# Reading a minibinder's interface with endonuclease YncB

The target is endonuclease YncB, a member of the thermonuclease family from Rhodospirillaceae. Its designed partner is a helical minibinder of 65 residues.

Target sequence: MGPRPDTAVPAGSEPERRPARDAVRAVGCAVLLLVGGSATPAQADAAGSACIEDGDTLHIDGRRAYGKCRGGQEVVLYGIDAPELEQTCLHDAREWPCGLQAASTLLRLTLDRTVTCEGNSWNRDGALIAVCHVDDVELNHTMVRLGLAVSDGTRYAREEGAARAEHAGMWIGTFERPAEWRAAH

Starting binder sequence: DEFEEVISLAIFLLQLPVDKKYKSAVEKVIEKIKELLEKEDNPKKIKLLKEALKLIEEKYEKNNQ

A model of the two together, with the target as the first chain:
């Protein structure tokens, strides 16, 4: 187990590859990336660091000031509804802070990472309604799969079903769905 | 990892303004920290949990309700 699992093997092939093949690969990759890039790069309508407002709302390139996220692009995670920050849920008749836990989990997934969000609609307040990722991890899907948000509509119904079957997050017990909780409070 | 989960919860809570509407949720966070402290045996984690608990309690004590 050397410090380097050196195949030492490439010695003979490296010189041959470097001069010509690297140049051809660089050109070929640039062409393919440009074509694929025209179709796929920057599908994000917002990208940057995230300031977390709650379990389904964040500000790309926002900053926290006076306890609130300010500036940047407000983003609401498409197709999910997380408990409100002050909302608690029940497990065996004991309350637990599911709203704060949803928000803190989204913070943990995004902290010191670039968040990329893609969406093509905005609400009246100018928030982008989007699907967001950190690398290959989709945030919307993850929040529902962990039981820290419910599906709003049908997009994440399968993930919600899985979270419910595993008693994940809020599904460990009982809770008001966030929309109902908002209406009553 | 339960420690990371609880510490993240504490960090997020410390970023919020003090507001009576969060009182019940804040009390539950304090309970989670105390419960983890009862079973945690790593001295560095214990120290961080105690510091988080102190900061949260001071924040809500100073604002008197």
């Amino acid at each position: 187990m050397g410090p380097r699992p050196d195949t030492a093997v490439p010695a003979g092939s490296e010189p041959e590859r470097r001069p010509a093949r690297d140049a051809v690969r660089a050109v070929g990759c640039a062409v393919l990336l440009l074509v694929g890039g025209s179709a796929t790069p920057a599908q994000a309508d917002a990208a940057g660091s995230a300031c977390i407002e709650d379990g389904d709302t964040l500000h790309i390139d926002g900053r926290r000031a006076y306890g609130k996220c300010r500036g940047g692009q407000e983003v609401v995670l498409y197709g999910i509804d997380a408990p409100e920050l002050e909302q608690t849920c029940l497990h065996d008749a004991r309350e637990w802070p599911c709203g704060l836990q949803a928000a803190s989990t989204l913070l943990r997934l995004t902290l010191d990472r670039t968040v990329t969000c893609e969406g093509n609609s905005w609400n009246r307040d100018g928030a982008l309604i989007a699907v967001c990722h950190v690398d290959d991890v989709e945030l919307n899907h993850t929040m529902v799969r962990l039981g820290l948000a419910v599906s709003d509509g049908t997009r994440y119904a399968r993930e919600e079903g899985a979270a419910r079957a595993e008693h994940a997050g809020m599904w460990i017990g009982t809770f008001e769905r966030p929309a109902e909780w908002r209406a009553a409070h | 990892d339960e420690f990371e989960e609880v510490i993240s919860l504490a960090i997020f809570l410390l970023q919020l303004p003090v507001d009576k509407k969060y009182k019940s949720a804040v009390e539950k966070v304090i309970e989670k920290i105390k419960e983890l402290l009862e079973k945690e045996d790593n001295p560095k984690k214990i120290k961080l949990l105690k510091e988080a608990l102190k900061l949260i309690e001071e924040k809500y004590e100073k604002n008197n309700q």

The site includes a target helix carrying Leu100, Gln101, Ala103, Ser104, Leu107 and Arg108. Nearby strands and loops add Ile52, Arg64, Leu85 and the stretch from Arg94 to Pro97. In the starting design, the binder's first helix lies against the target helix, while its second reaches that stretch.

Every verdict on binding here comes from a prediction, and the structures too are computed rather than measured. Each variant makes one replacement in the best design so far and is compared with it.

## 1. Phenylalanine 12 to isoleucine

Q: Suppose we change phenylalanine 12 to isoleucine in the binder's first helix. Would it become a poorer binder?

A: Yes, it is predicted to be a far poorer one. Phe12 nestles among the target's Ile52, Leu85, Leu100, Ala103, Ser104 and Leu107, a largely hydrophobic pocket. With isoleucine, the binder cannot be placed reliably, so there are no new contacts to inspect. A shorter, branched side chain probably cannot fill the space the ring occupies. Phe12 stays.

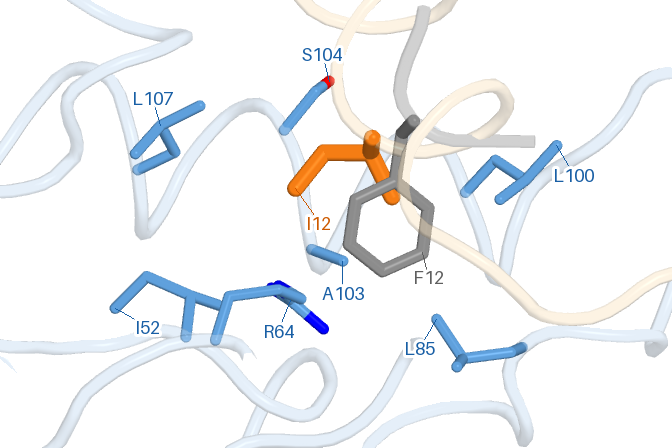
Phenylalanine 12 (gray) to isoleucine (orange), with target residues including Ile52, Leu85, Leu100 and Leu107 in blue. Throughout, dashed lines are the polar contacts of just the one model drawn; the text counts only contacts that most of the models share.

## 2. Lysine 28 to tyrosine

Q: Is complex formation favoured or disfavoured by changing lysine 28 to tyrosine in the binder's second helix?

A: Strongly favoured, according to the prediction. Lysine lies along the target's Glu95, Trp96 and Pro97, whereas tyrosine rests on just Trp96 and Pro97. Aromatic rings pack well against tryptophan and proline, which likely explains the gain.

Elsewhere, binder Ala25 shifts from target Leu100 to Pro97, binder Ser24 loses its hydrogen bond to Glu95, and binder Pro17 eases away from Gly67. Tyr28 is carried forward.

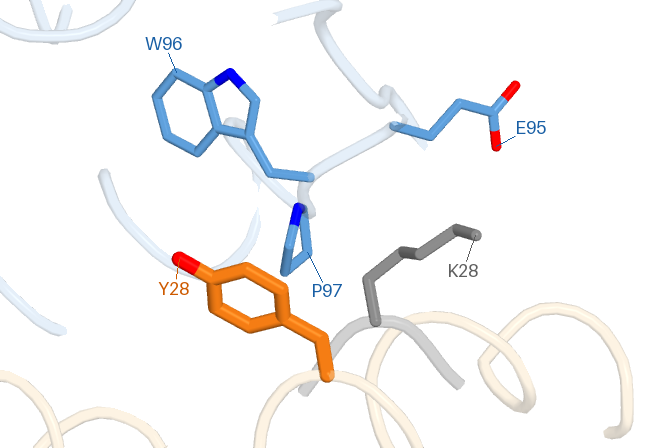
Lysine 28 to tyrosine, beside the target's Glu95, Trp96 and Pro97.

## 3. Alanine 25 to valine

Q: I only have budget for variants that improve binding. Does alanine 25 to valine qualify?

A: It doesn't; predicted binding falls sharply. In the binder's second helix, Ala25 touches target Pro97, and valine reaches Leu100 as well. Binder Pro17 regains target Gly67, but binder Leu9 loses Ser104. Valine may wedge apart a close fit, and it also suits helices less well than alanine. Ala25 stays.

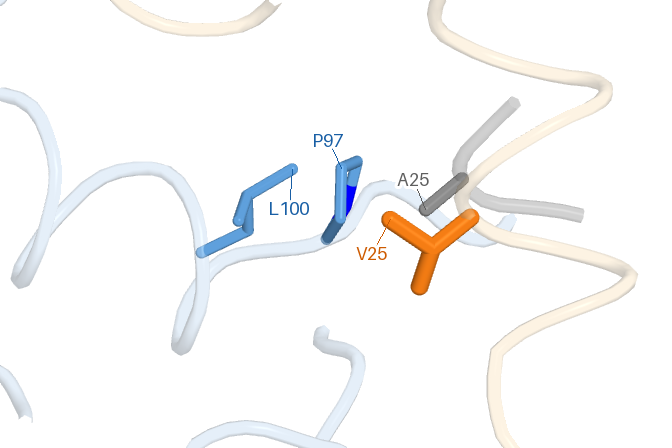
Alanine 25 to valine, with the target's Pro97 and Leu100.

## 4. Tyrosine 28 to valine

Q: Would changing tyrosine 28 to valine make this a poorer binder?

A: Yes, a much poorer one in the prediction. Valine still touches target Pro97 but loses Trp96, and renewed contact between binder Pro17 and target Gly67 does not compensate. This suggests that the side chain needs to span both Trp96 and Pro97. Tyr28 stays.

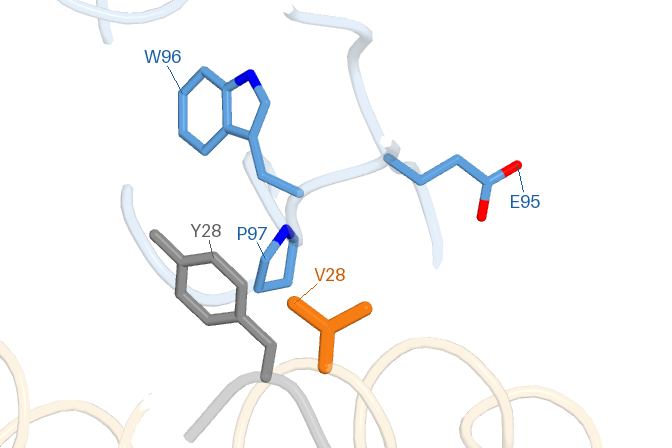
Tyrosine 28 to valine, near the target's Glu95, Trp96 and Pro97.

## 5. Glutamate 31 to aspartate

Q: Does glutamate 31 to aspartate favour or disfavour the complex?

A: Neither; predicted binding is about the same. From the binder's second helix, Glu31 forms a salt bridge with target Arg94. Aspartate keeps the charge but is one carbon shorter and makes no lasting contact, so the bridge appears to contribute little. Glu31 is retained.

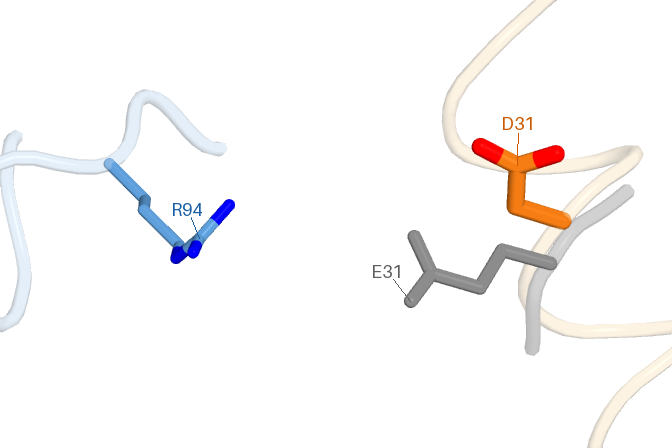
Glutamate 31 to aspartate, with the target's Arg94.

## 6. Glutamate 31 to lysine

Q: If only improved binders make the budget, does glutamate 31 to lysine qualify?

A: It doesn't; computed binding is flat. The salt bridge gives way to a positive charge near the target's positive Arg94, with no evident penalty. Perhaps water screens these flexible side chains enough that neither attraction nor repulsion matters much. The binder keeps Glu31.

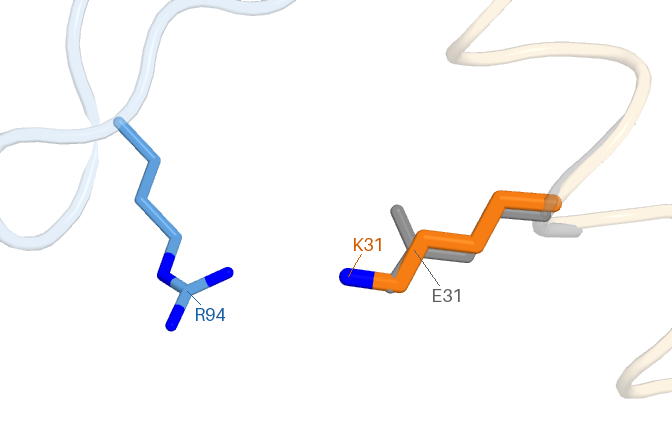
Glutamate 31 to lysine, beside the target's Arg94.

## 7. Tyrosine 28 to phenylalanine

Q: Suppose we change tyrosine 28 to phenylalanine. Would binding suffer?

A: No, it is predicted to be about as good as before. Phenylalanine lacks the hydroxyl group but covers the same target residues, Trp96 and Pro97. Alongside the lysine and valine results, this points to the aromatic ring as the useful part. Tyr28 remains.

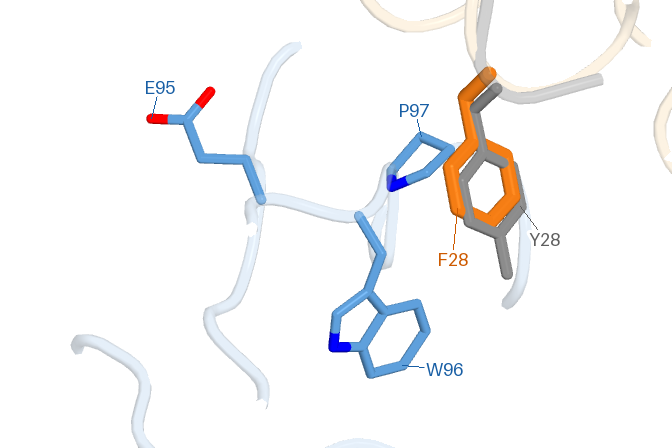
Tyrosine 28 to phenylalanine, with the target's Glu95, Trp96 and Pro97.

## 8. Glutamine 15 to tyrosine

Q: Is complex formation favoured or disfavoured by glutamine 15 to tyrosine?

A: Neither; the prediction hardly moves. Gln15, in the binder's first helix, lies against target Arg64 and hydrogen bonds to it. Tyrosine keeps the packing without the bond. Either that bond is worth little or the ring makes up for it. Gln15 stays.

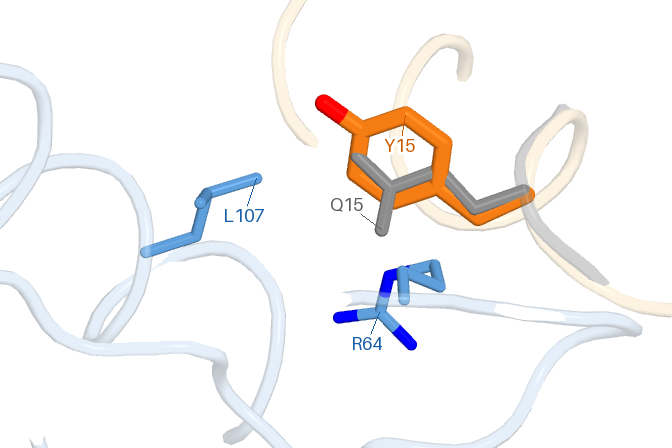
Glutamine 15 to tyrosine, with the target's Arg64 and Leu107.

## 9. Proline 17 to lysine

Q: I can only pay for better binding. Does proline 17 to lysine qualify?

A: It qualifies; predicted binding goes up. In the loop after the binder's first helix, Pro17 only grazes target Gly67, and lysine only brushes Tyr66 and Gly67. Such faint contacts do not explain the gain. One possibility is that removing proline's backbone constraint lets the helices settle better. Lys17 joins the best design so far.

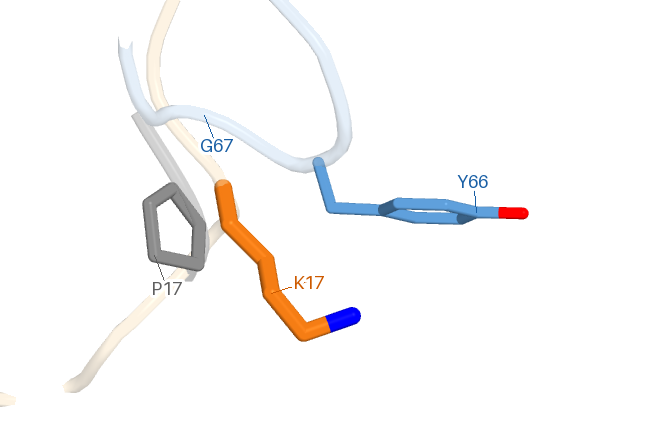
Proline 17 to lysine, near the target's Tyr66 and Gly67.

## 10. Leucine 9 to isoleucine

Q: Would changing leucine 9 to isoleucine leave us with a poorer binder?

A: No, the modelled binding is about as good. Leu9, in the binder's first helix, meets target Leu100, Gln101 and Ser104, and isoleucine loses Ser104. Meanwhile, binder Leu13 gains target Leu100, binder Tyr22 moves from Leu100 to Leu85 and Glu86, and binder Lys21 loses a salt bridge with Glu86. These shifts may cancel out. Leu9 is kept in this comparison.

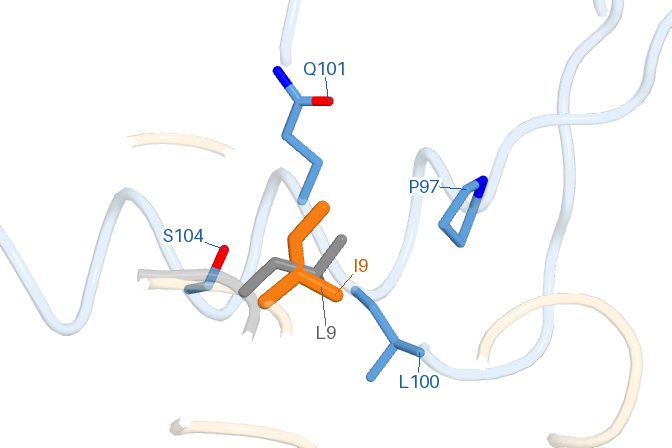
Leucine 9 to isoleucine, with the target's Pro97, Leu100, Gln101 and Ser104.

## 11. Glutamate 4 to lysine

Q: Does glutamate 4 to lysine favour or disfavour the complex?

A: Neither; formation is predicted to be essentially unaffected. Near the start of the binder's first helix, both side chains merely skim target Arg108. That peripheral position probably explains why reversing the charge is tolerated. Glu4 stays.

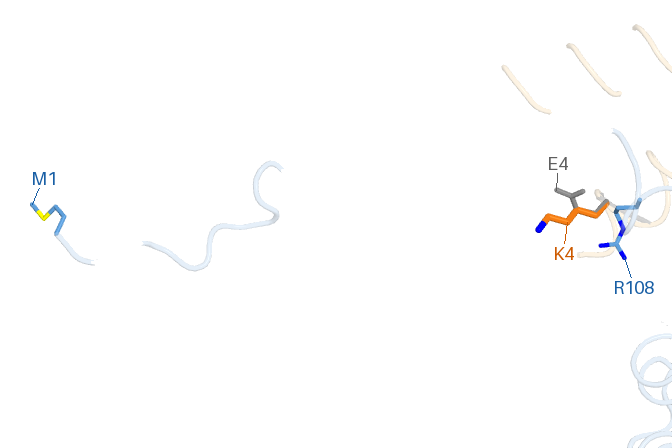
Glutamate 4 to lysine, with the target's Met1 and Arg108.

## 12. Leucine 9 to methionine

Q: On a budget reserved for improvements, does leucine 9 to methionine earn a place?

A: It does; computed binding improves. Methionine keeps leucine's contacts with target Leu100, Gln101 and Ser104. Around it, binder Leu13 gains target Leu100, binder Leu16 gains Leu85, and binder Tyr22 moves from Leu100 to Leu85.

The flexible, unbranched chain may let its neighbours fit more closely. Isoleucine produces similar shifts at binder Leu13 and Tyr22 without a benefit, so keeping target Ser104 and engaging binder Leu16 look like the more telling differences. Met9 is carried forward.

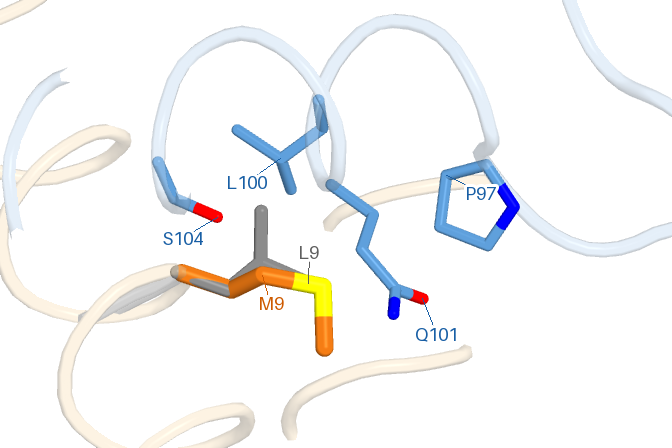
Leucine 9 to methionine, with the old binder laid onto the new pose beside the target's Pro97, Leu100, Gln101 and Ser104.

## 13. Methionine 9 to tyrosine

Q: Suppose we change methionine 9 to tyrosine. Would the design bind more poorly?

A: Yes, far more poorly, by prediction. Tyrosine keeps target Leu100, Gln101 and Ser104, adds Pro97 and hydrogen bonds to that residue's backbone. Binder Ile11 also gains target Leu107, but binder Leu16 loses Leu85. The rigid ring may disturb how the helix sits, a reminder that extra contacts need not mean a better fit. Met9 stays.

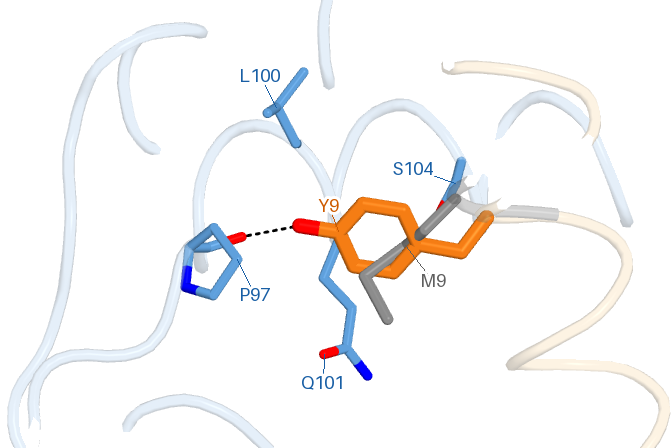
Methionine 9 to tyrosine, among the target's Pro97, Leu100, Gln101 and Ser104.

## 14. Glutamate 4 to aspartate

Q: Is complex formation favoured or disfavoured by glutamate 4 to aspartate?

A: Neither; expected binding is much the same. In the best design so far, Glu4 now forms a salt bridge with target Arg108. The shorter aspartate touches Arg108 without forming the bridge, which suggests that this pairing is dispensable too. Glu4 is retained.

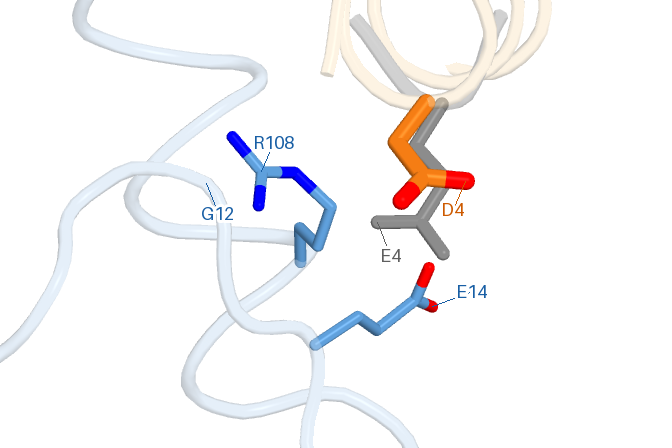
Glutamate 4 to aspartate, with the target's Gly12, Glu14 and Arg108.

## 15. Isoleucine 11 to valine

Q: My budget covers only gains in binding. Does isoleucine 11 to valine qualify?

A: It doesn't; predicted binding stays level. Either residue, in the binder's first helix, makes only glancing contact with target Leu107, so trimming a carbon probably costs little. Binder Ser8 gains a hydrogen bond to target Arg108 without a clear benefit. Ile11 stays.

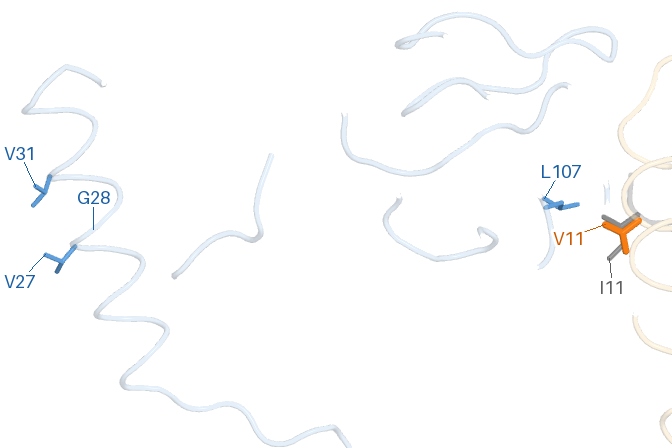
Isoleucine 11 to valine, with the target's Val27, Gly28, Val31 and Leu107.

## 16. Phenylalanine 12 to aspartate

Q: Would changing phenylalanine 12 to aspartate make this a poorer binder?

A: Yes, the predicted loss is large. Aspartate touches target Leu100 and Ser104 and hydrogen bonds to the Ser104 backbone, but gives up Ile52, Leu85, Ala103 and Leu107. A new contact between binder Tyr22 and target Glu86 does not rescue it. Like isoleucine, aspartate probably underfills the pocket, with the added cost of a charge in oily surroundings. Phe12 stays.

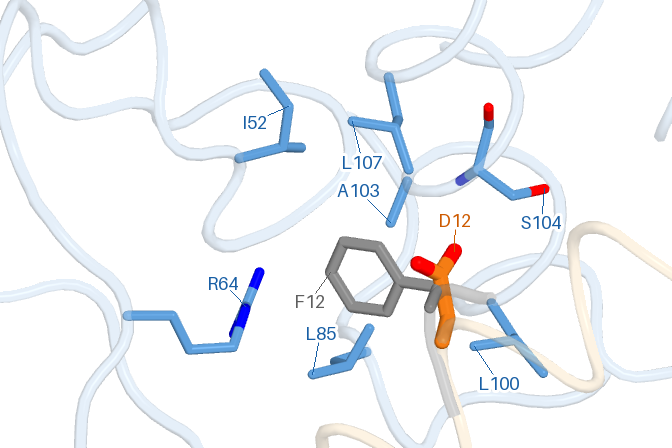
Phenylalanine 12 to aspartate, with target residues including Ile52, Leu85, Leu100, Ser104 and Leu107.

## 17. Glutamate 4 to tyrosine

Q: Does glutamate 4 to tyrosine favour or disfavour the complex?

A: Neither; computed binding is about unchanged. The salt bridge with target Arg108 becomes a light touch. Since lysine and aspartate are also tolerated here, this binder position seems to carry little of the interface. Glu4 remains.

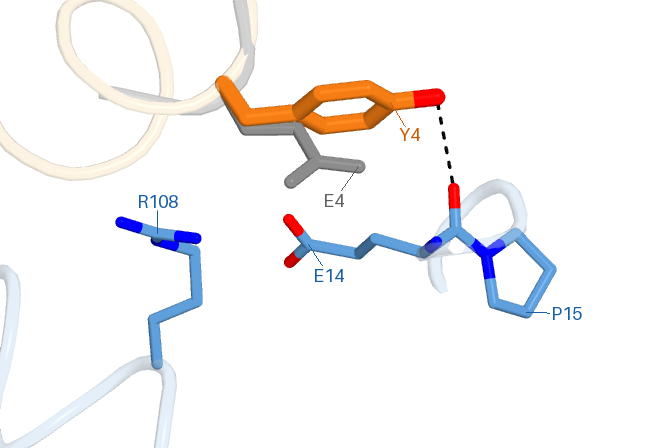
Glutamate 4 to tyrosine, near the target's Glu14, Pro15 and Arg108.

## The resulting design

The best design overall combines lysine 28 to tyrosine, proline 17 to lysine and leucine 9 to methionine. It is predicted to bind far better than the starting design, and its interface is modelled with confidence.

Final binder sequence: DEFEEVISMAIFLLQLKVDKKYKSAVEYVIEKIKELLEKEDNPKKIKLLKEALKLIEEKYEKNNQ

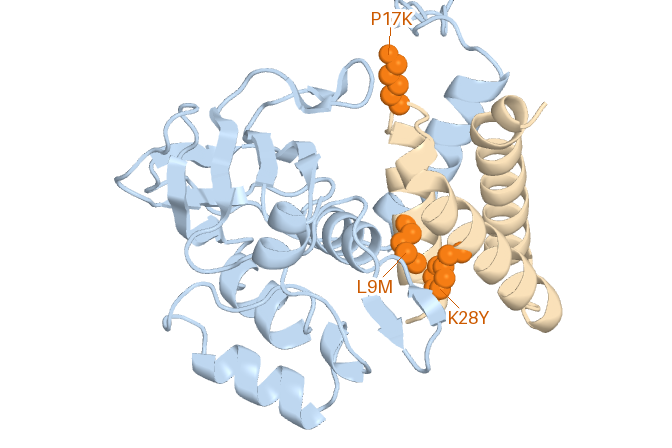
The whole final complex, with the target in pale blue, the binder in pale orange and the side chains that differ from the start as orange spheres.

## What YncB wants from a binder

The predictions favour an interface built on aromatic anchors. Binder position 12 does best with phenylalanine, filling the target pocket lined by Ile52, Leu85, Leu100 and Leu107. Position 28 wants a ring against target Trp96 and Pro97, and tyrosine and phenylalanine serve about equally well.

Around these anchors, the predictions favour flexible methionine at binder position 9 and small alanine at 25. They also prefer lysine to proline at loop position 17, for reasons the contacts leave open. Positions 4, 11, 15 and 31 tolerate the replacements tried, even those that remove a salt bridge or hydrogen bond.

The choices to avoid, by these predictions, are a smaller or charged side chain at binder position 12, a short one at 28, valine at 25 and a bulky tyrosine at 9.